The target is a DUF7674 domain-containing protein from Alphaproteobacteria.

Target sequence: MLARDDMFTPLLEADPTFLPRWREFLSEWSDEPDDLPLYVALGELAHHIIEMQRAGNTAALQKVFDVVERWHIEGDRYVSEAATIGLLEGIQNILVSGKSSEGVLGSDFEPYFGPETRRWWDKLYRFWDGDTSALQFDT

Starting binder sequence: MSHKFRLFSLIEEDFEELRKAGKSPEEIAKYLTGVAEDYVEENNLGFADAYLEISKSFIKYLIKKNQ

Backbone model:
């Protein structure tokens, strides 16, 4: 089970190009080392992913989304929810805003999705369309 | 528009009003946490704990960037 404190370890191994943003995040929040706001770092990752797509970095994107799939499958409740609400919804929000997402579509990321990532990605769009039951844990 | 987008917009708007009114970081955090709690309850959101957690992280971010 991947826990909160280990969430970004496999991500940084999969894509070392995120390391400068991760180091900046840690430096910025060095006064709160026991309560890091990881959702802020997930916002940085969402922007990074969109930049990777614009740059055509297909291999790195696949490795990153393999980690996101692992977050959904092996993550504890915090990690699995953060993968959806923090990262996937973060990407969708940037794409809707249009400011830093020129030339990038949501469908551009779908080839990289594992089954759980695709399921939650689709559930998020149903939630945008007013289906409030879409964001519940399956039981 | 996603609930994250809507919630962050409400938080930012109220943050600016509280900051202009000279409220302390502690007062701002308490008030905006309440805004997030009310939003989650009023909209009956799934993933309620996650939406509250992301809101608290965003509030901390806003306070830090405006110190």
């Amino acid at each position: 089970m991947l826990a909160r404190d280990d969430m970004f370890t496999p991500l940084l191994e999969a894509d070392p190009t995120f390391l400068p943003r991760w180091r900046e995040f840690l430096s910025e929040w060095s006064d709160e080392p026991d309560d890091l706001p990881l959702y802020v770092a997930l916002g940085e990752l969402a922007h990074h992913i969109i930049e990777m797509q614009r740059a055509g970095n297909t291999a790195a994107l696949q490795k990153v989304f393999d980690v996101v799939e692992r977050w959904h499958i092996e993550g504890d409740r915090y990690v699995s929810e953060a993968a959806t609400i923090g990262l996937l919804e973060g990407i969708q929000n940037i794409l809707v805003s249009g400011k830093s997402s020129e030339g990038v579509l949501g469908s551009d990321f779908e080839p990289y999705f594992g089954p759980e990532t695709r399921r939650w990605w689709d559930k998020l769009y149903r939630f945008w369309d007013g289906d409030t039951s879409a964001l519940q844990f399956d039981t | 528009m996603s609930h994250k987008f809507r919630l962050f917009s409400l938080i930012e708007e109220d943050f600016e009003e509280l900051r202009k009114a000279g409220k302390s970081p502690e007062e701002i955090a308490k008030y905006l946490t309440g805004v997030a709690e009310d939003y989650v309850e009023e909209n009956n959101l799934g993933f309620a704990d996650a939406y509250l957690e992301i809101s608290k992280s965003f509030i901390k971010y806003l306070i830090k960037k405006n110190q």

All structures and binding outcomes here are computed predictions, not measurements.

## Step 1

Is Lys4→Arg a predicted gain, loss or neutral change for binding?

Result: A gain, making this the working design, the best so far. In the binder's first helix, Lys4 hydrogen-bonds to the target's Gly86 backbone. Arginine also reaches the Ile85 backbone, so its branched, hydrogen-bond-donating tip may suit this site.

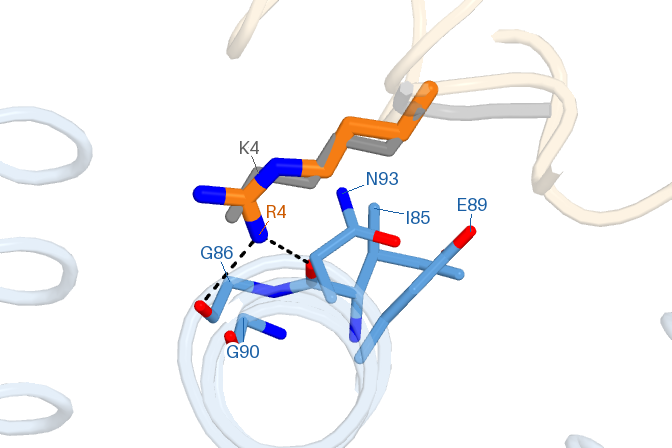
Lys4→Arg near target Ile85, Gly86 and Glu89, with the old side chain gray, the new one orange and target residues blue. In every panel, a dashed line is a polar contact in that particular model; the text goes by what most predictions agree on, which may be fewer bonds.

## Step 2

Claim: Asn43→Trp/Phe47→Val is predicted to bind better than the working design. Agree or disagree?

Result: Disagree; it is predicted to bind worse and is dropped. The binder's loop residue Phe47 rests against target Thr84, Ile85, Trp120 and Phe137, whereas valine reaches only Leu135 and Phe137. Trp43, in the second helix, makes no lasting contact. Underfilling a hydrophobic patch could explain the loss, though either mutation may contribute.

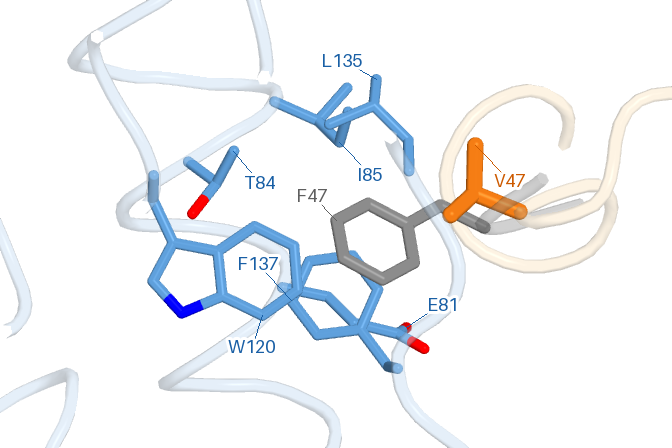
Phe47→Val with target Ile85, Trp120, Leu135 and Phe137.

## Step 3

After Ala50→Lys, how does predicted binding compare with the working design's?

Result: It is far worse, so alanine stays. Ala50, in the binder's third helix, sits against target Glu81 and Ile85. The variant cannot be placed reliably, which suggests too little room for lysine despite the nearby negative charge.

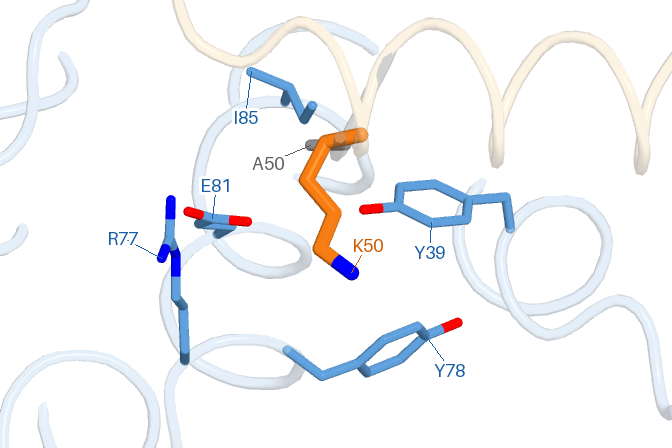
Ala50→Lys with target Tyr78, Glu81 and Ile85.

## Step 4

True or false: Tyr61→Trp would outperform the working design in predicted binding.

Result: False, it falls far short and is discarded. Tyr61, on the third helix, only grazes target Trp29 and Val40. Tryptophan's larger ring may not fit, but without a trustworthy modelled complex that remains an inference.

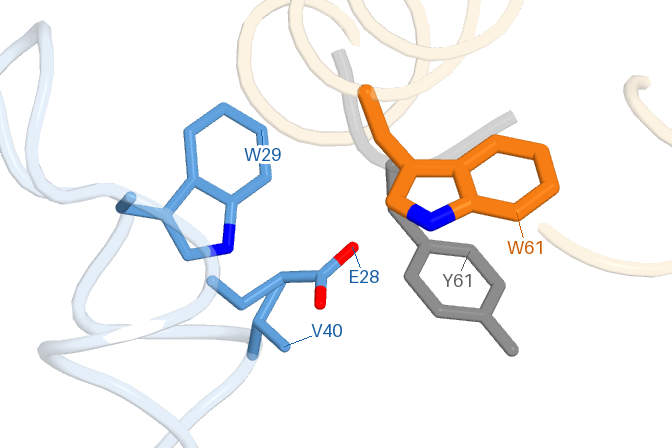
Tyr61→Trp with target Glu28, Trp29 and Val40.

## Step 5

Does Lys64→Glu bring stronger predicted binding?

Result: No, predicted binding weakens sharply, and lysine stays. Near the binder's C-terminus, Lys64 forms a salt bridge with target Asp31, hydrogen-bonds to the Glu28 backbone and leans on Trp29. The variant's placement is uncertain, but this acidic stretch probably repels glutamate.

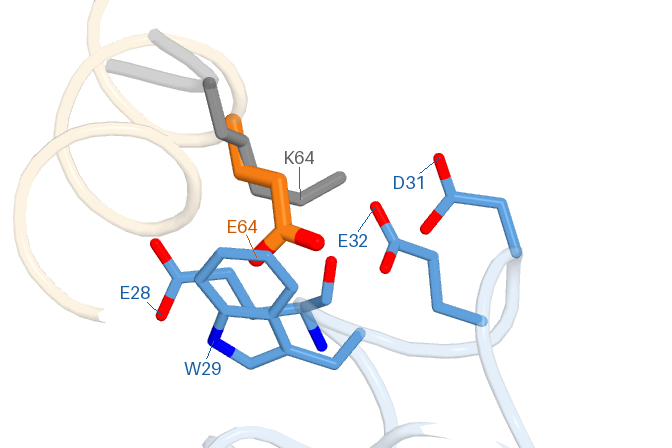
Lys64→Glu, laid onto the earlier design's pose, with target Glu28, Trp29, Asp31 and Glu32.

## Step 6

Gain, loss or neutral: what is predicted for Phe58→Lys?

Result: A gain, and it joins the working design. Neither side chain at this third-helix position holds a target contact. Elsewhere, binder Ser2 and Arg4 gain hydrogen bonds to target Glu89. The effect looks indirect, and the contacts do not reveal its cause.

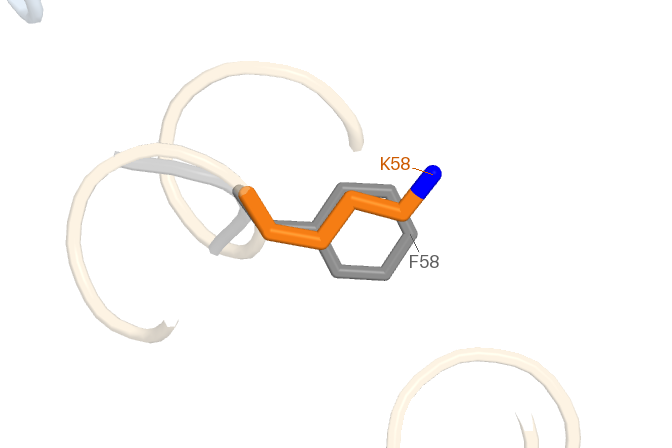
Phe58→Lys, with no target residue close enough to draw.

## Step 7

Claim: Phe47→Gln/Lys60→Arg improves predicted binding. Agree or disagree?

Result: Disagree; it is about equal, and the working design stands. Gln47 keeps contact with target Glu81, Ile85 and Leu135 but loses Thr84, Trp120 and Phe137. On the third helix, Arg60 preserves lysine's salt bridges to target Glu32 and Asp35 and also touches Pro37. Both mutations may be harmless, or one may offset the other.

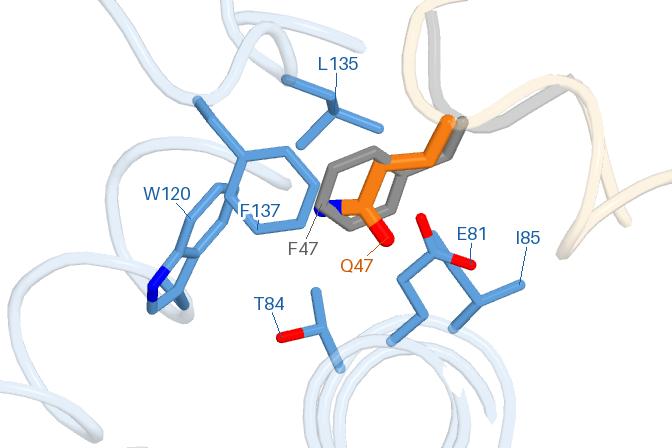
Phe47→Gln with target Glu81, Ile85, Trp120 and Leu135.

## Step 8

Following Phe5→Tyr/Leu45→Phe, how does the binder compare in predicted binding?

Result: It is much worse, and the pair is rejected. Either ring at first-helix position 5 just brushes target Asn93, and loop residue 45 meets target Phe127 before and after. Both side chains grow, but their unchanged contacts do not explain the drop.

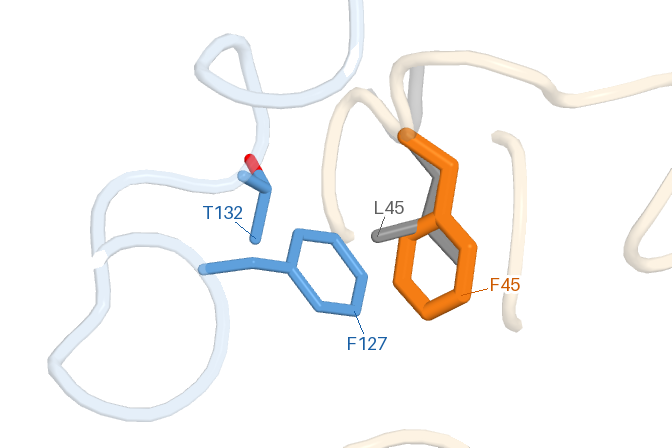
Leu45→Phe with target Phe127 and Thr132.

## Step 9

True or false: Ser2→Lys/Lys65→Ile is expected to outbind the working design.

Result: False, it is expected to underperform and is set aside. Near the binder's N-terminus, Ser2 hydrogen-bonds to target Glu89 and Asn93, while lysine keeps only the contact with Trp128. At the other end, Ile65 cannot form Lys65's salt bridge to target Glu28. Either polar loss could be responsible.

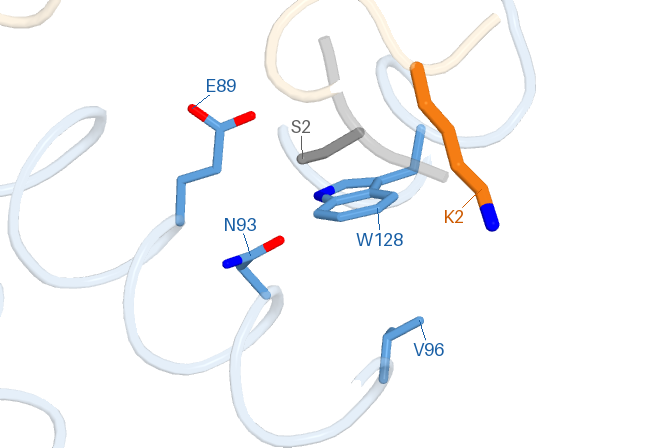
Ser2→Lys with target Glu89, Asn93 and Trp128.

## Step 10

Does Phe5→Met/Gly46→Pro strengthen predicted binding?

Result: Yes, and both mutations enter the working design. Flexible Met5 settles against target Asn93, which phenylalanine hardly reached. Pro46 nestles against target Phe127 and Leu135, which glycine only skimmed. Proline adds nonpolar surface and may stiffen the loop, but the credit belongs to the pair.

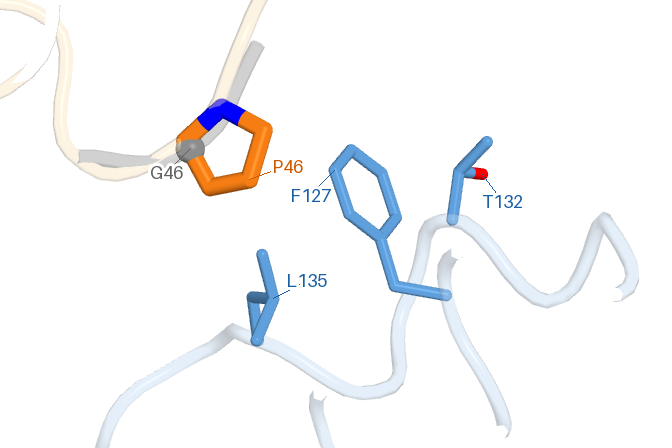
Gly46→Pro with target Phe127, Thr132 and Leu135.

## Step 11

Would you label Ile54→Ser/Tyr61→Phe a predicted gain, loss or neutral change?

Result: Neutral, so neither is adopted. On the third helix, Ser54 touches target Tyr39 as isoleucine does. Phe61 keeps target Val40 but lets go of Trp29. Tyrosine's hydroxyl seems dispensable, and the trouble with tryptophan may have been its size.

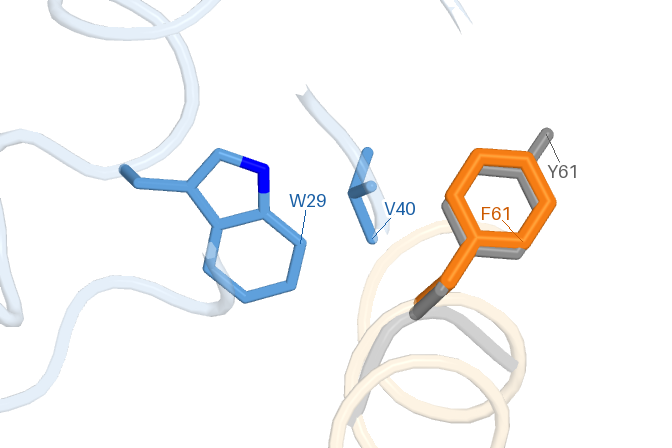
Tyr61→Phe with target Trp29 and Val40.

## Step 12

Claim: Lys20→Glu makes a better predicted binder. Agree or disagree?

Result: Disagree; the two are about level, and Lys20 remains. This first-helix position makes no persistent target contact with either charge, which may be why reversal matters so much less than at Lys64.

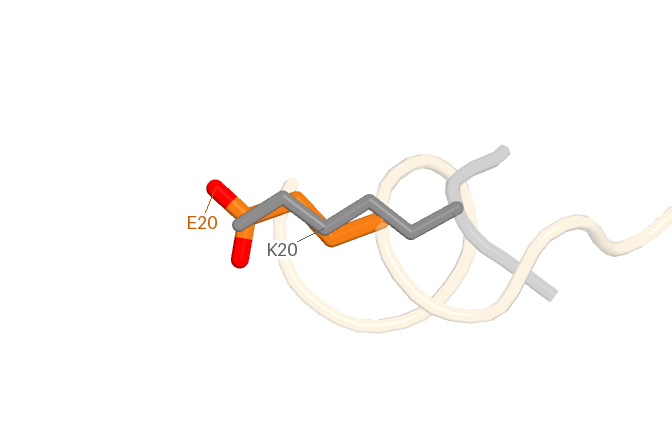
Lys20→Glu, with no target residue near enough to show.

## Step 13

How does Phe47→Tyr/Lys60→Tyr compare with the working design in predicted binding?

Result: It is far worse and is not kept. Tyr47 retains phenylalanine's contacts, reaches target Phe137 and hydrogen-bonds to the Leu135 backbone. Tyr60 still lies against target Trp29 but loses the salt bridges to Glu32 and Asp35 and the hydrogen bond to Asp35's backbone. The missing charge is the likelier cause, though it is not tested alone.

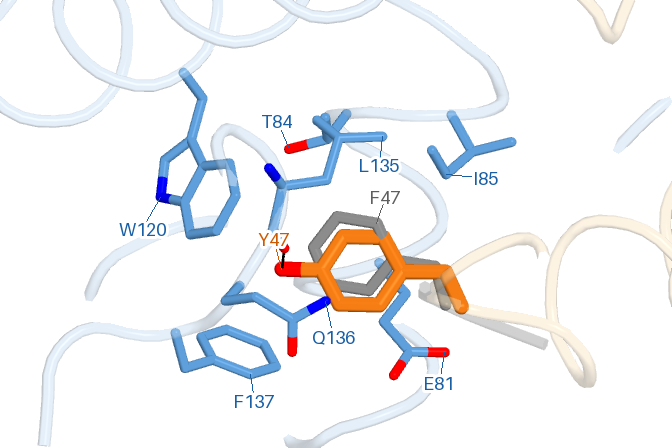
Phe47→Tyr with target Ile85, Trp120, Leu135 and Phe137.

## Step 14

True or false: Ala50→Tyr/Lys60→Ala would beat the working design in predicted binding.

Result: False, it trails by a wide margin and is dropped. No dependable binding arrangement emerges. Tyrosine puts a large ring where binder Ala50 meets target Glu81 and Ile85, and Ala60 has no charge to offer target Glu32 and Asp35. Crowding, lost attraction or both could be at work.

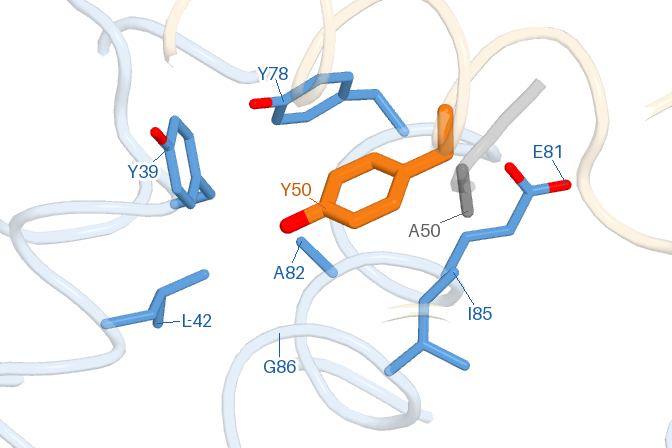
Ala50→Tyr with target Tyr39, Tyr78, Glu81 and Ile85.

## Step 15

Does Ile54→Ser alone give stronger predicted binding?

Result: No, predicted binding roughly matches the working design's, so Ile54 stays. Serine again touches target Tyr39, and neighbouring binder Ser57 now does too. Isoleucine's hydrophobic bulk appears unnecessary here.

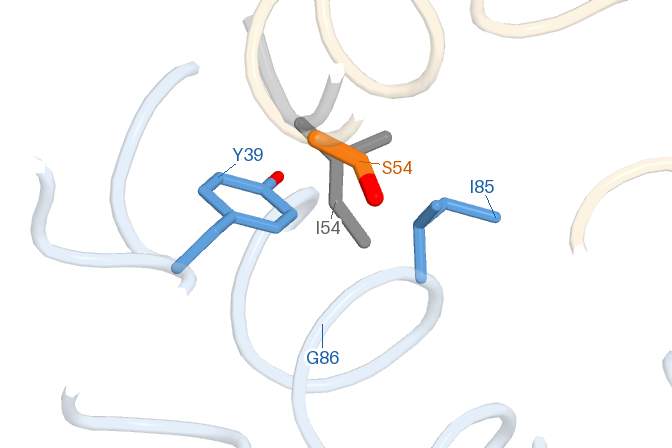
Ile54→Ser with target Tyr39, Ile85 and Gly86.

## Step 16

Is Arg4→Ser/Thr33→Val predicted to be a gain, a loss or neutral?

Result: A gain, and this becomes the working design. Ser4 gives up arginine's hydrogen bonds to the backbone of target Ile85 and Gly86, keeps one to Asn93, and bonds to Glu89 through both side chain and backbone. Position 4 therefore seems not to need a positive charge. Second-helix residue 33 stays clear of the target, but an indirect contribution from valine cannot be excluded.

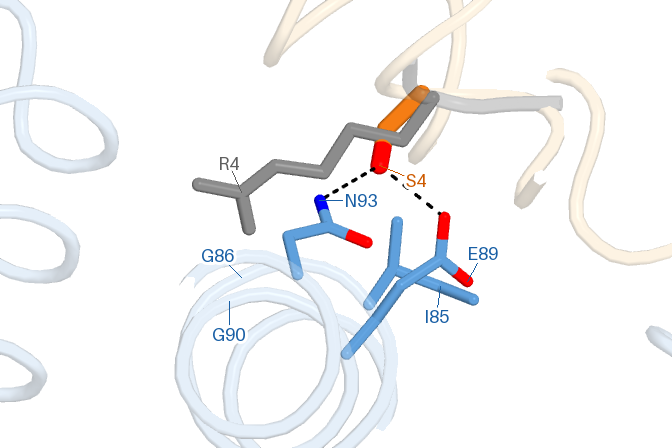
Arg4→Ser with target Ile85, Gly86, Glu89 and Asn93.

## Step 17

Claim: Pro46→Met/Tyr51→Arg is expected to bind better. Agree or disagree?

Result: Disagree; it is expected to bind worse, so both are discarded. Met46 keeps target Leu135 but trades Phe127 for Gln136. On the third helix, Tyr51 lies against target Ile85 and Glu89 and hydrogen-bonds to the latter. Arginine forms a salt bridge there instead, while binder Ser2 and the Ser4 backbone lose their bonds to Glu89. The disturbed network or the altered loop could outweigh the new charge pair.

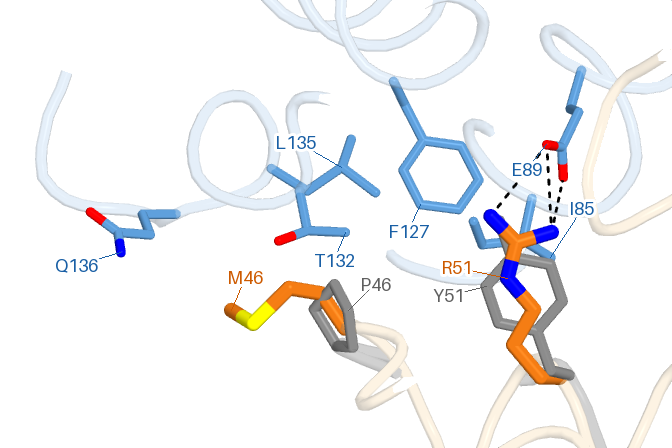
Pro46→Met/Tyr51→Arg with target Ile85, Glu89, Phe127, Leu135 and Gln136.

## Step 18

After Ser2→Tyr, how does predicted binding compare with the working design's?

Result: It is worse, and serine stays. Tyrosine still touches target Glu89 and Trp128 and gains a hydrogen bond to Gln92, but forfeits serine's bonds to Glu89 and Asn93. Lysine loses those same bonds, suggesting that a short polar side chain fits best.

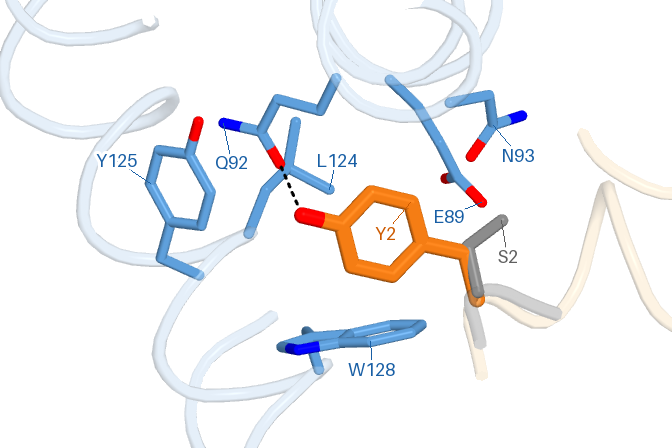
Ser2→Tyr with target Glu89, Gln92, Asn93 and Trp128.

## What the target wants

The best design comes from step 16 and differs from the start by Lys4→Ser/Phe5→Met/Thr33→Val/Gly46→Pro/Phe58→Lys. It is predicted to bind far better than the starting binder, with a confidently modelled interface.

Final binder sequence: MSHSMRLFSLIEEDFEELRKAGKSPEEIAKYLVGVAEDYVEENNLPFADAYLEISKSKIKYLIKKNQ

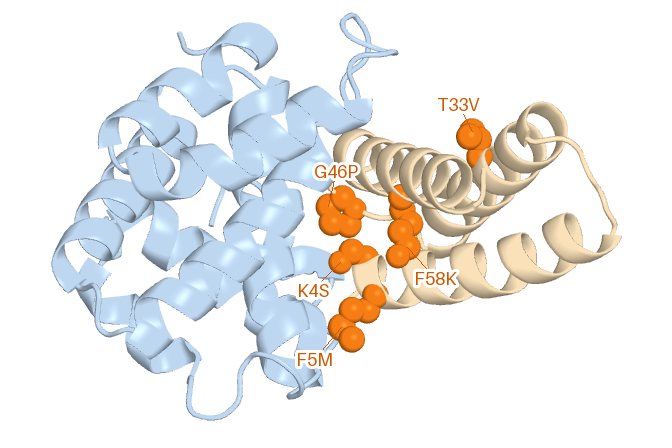
The whole final complex, with the target pale blue, the binder pale orange and side chains that differ from the start as orange spheres.

Around target Glu89 and Asn93, the predictions favor a hydrogen-bond network from binder Ser2, Ser4 and Tyr51, with Met5 resting on Asn93 and Val96. Long or bulky residues at position 2 fare worse.

Against the target's hydrophobic Ile85, Trp120, Phe127, Leu135 and Phe137, they favor binder Pro46 and Phe47, although glutamine at 47 ties when paired with Arg60. Position 50 is best kept small. Position 54 accepts isoleucine or serine, and position 61 accepts tyrosine or phenylalanine, but not tryptophan.

Facing the target's acidic Glu28, Asp31, Glu32 and Asp35, they favor positive side chains at binder positions 60 and 64, and probably 65. Outside the interface, lysine is preferred to phenylalanine at 58. Above all, the predictions argue against crowding positions 50 and 61, and against removing or reversing the charges along that acidic stretch.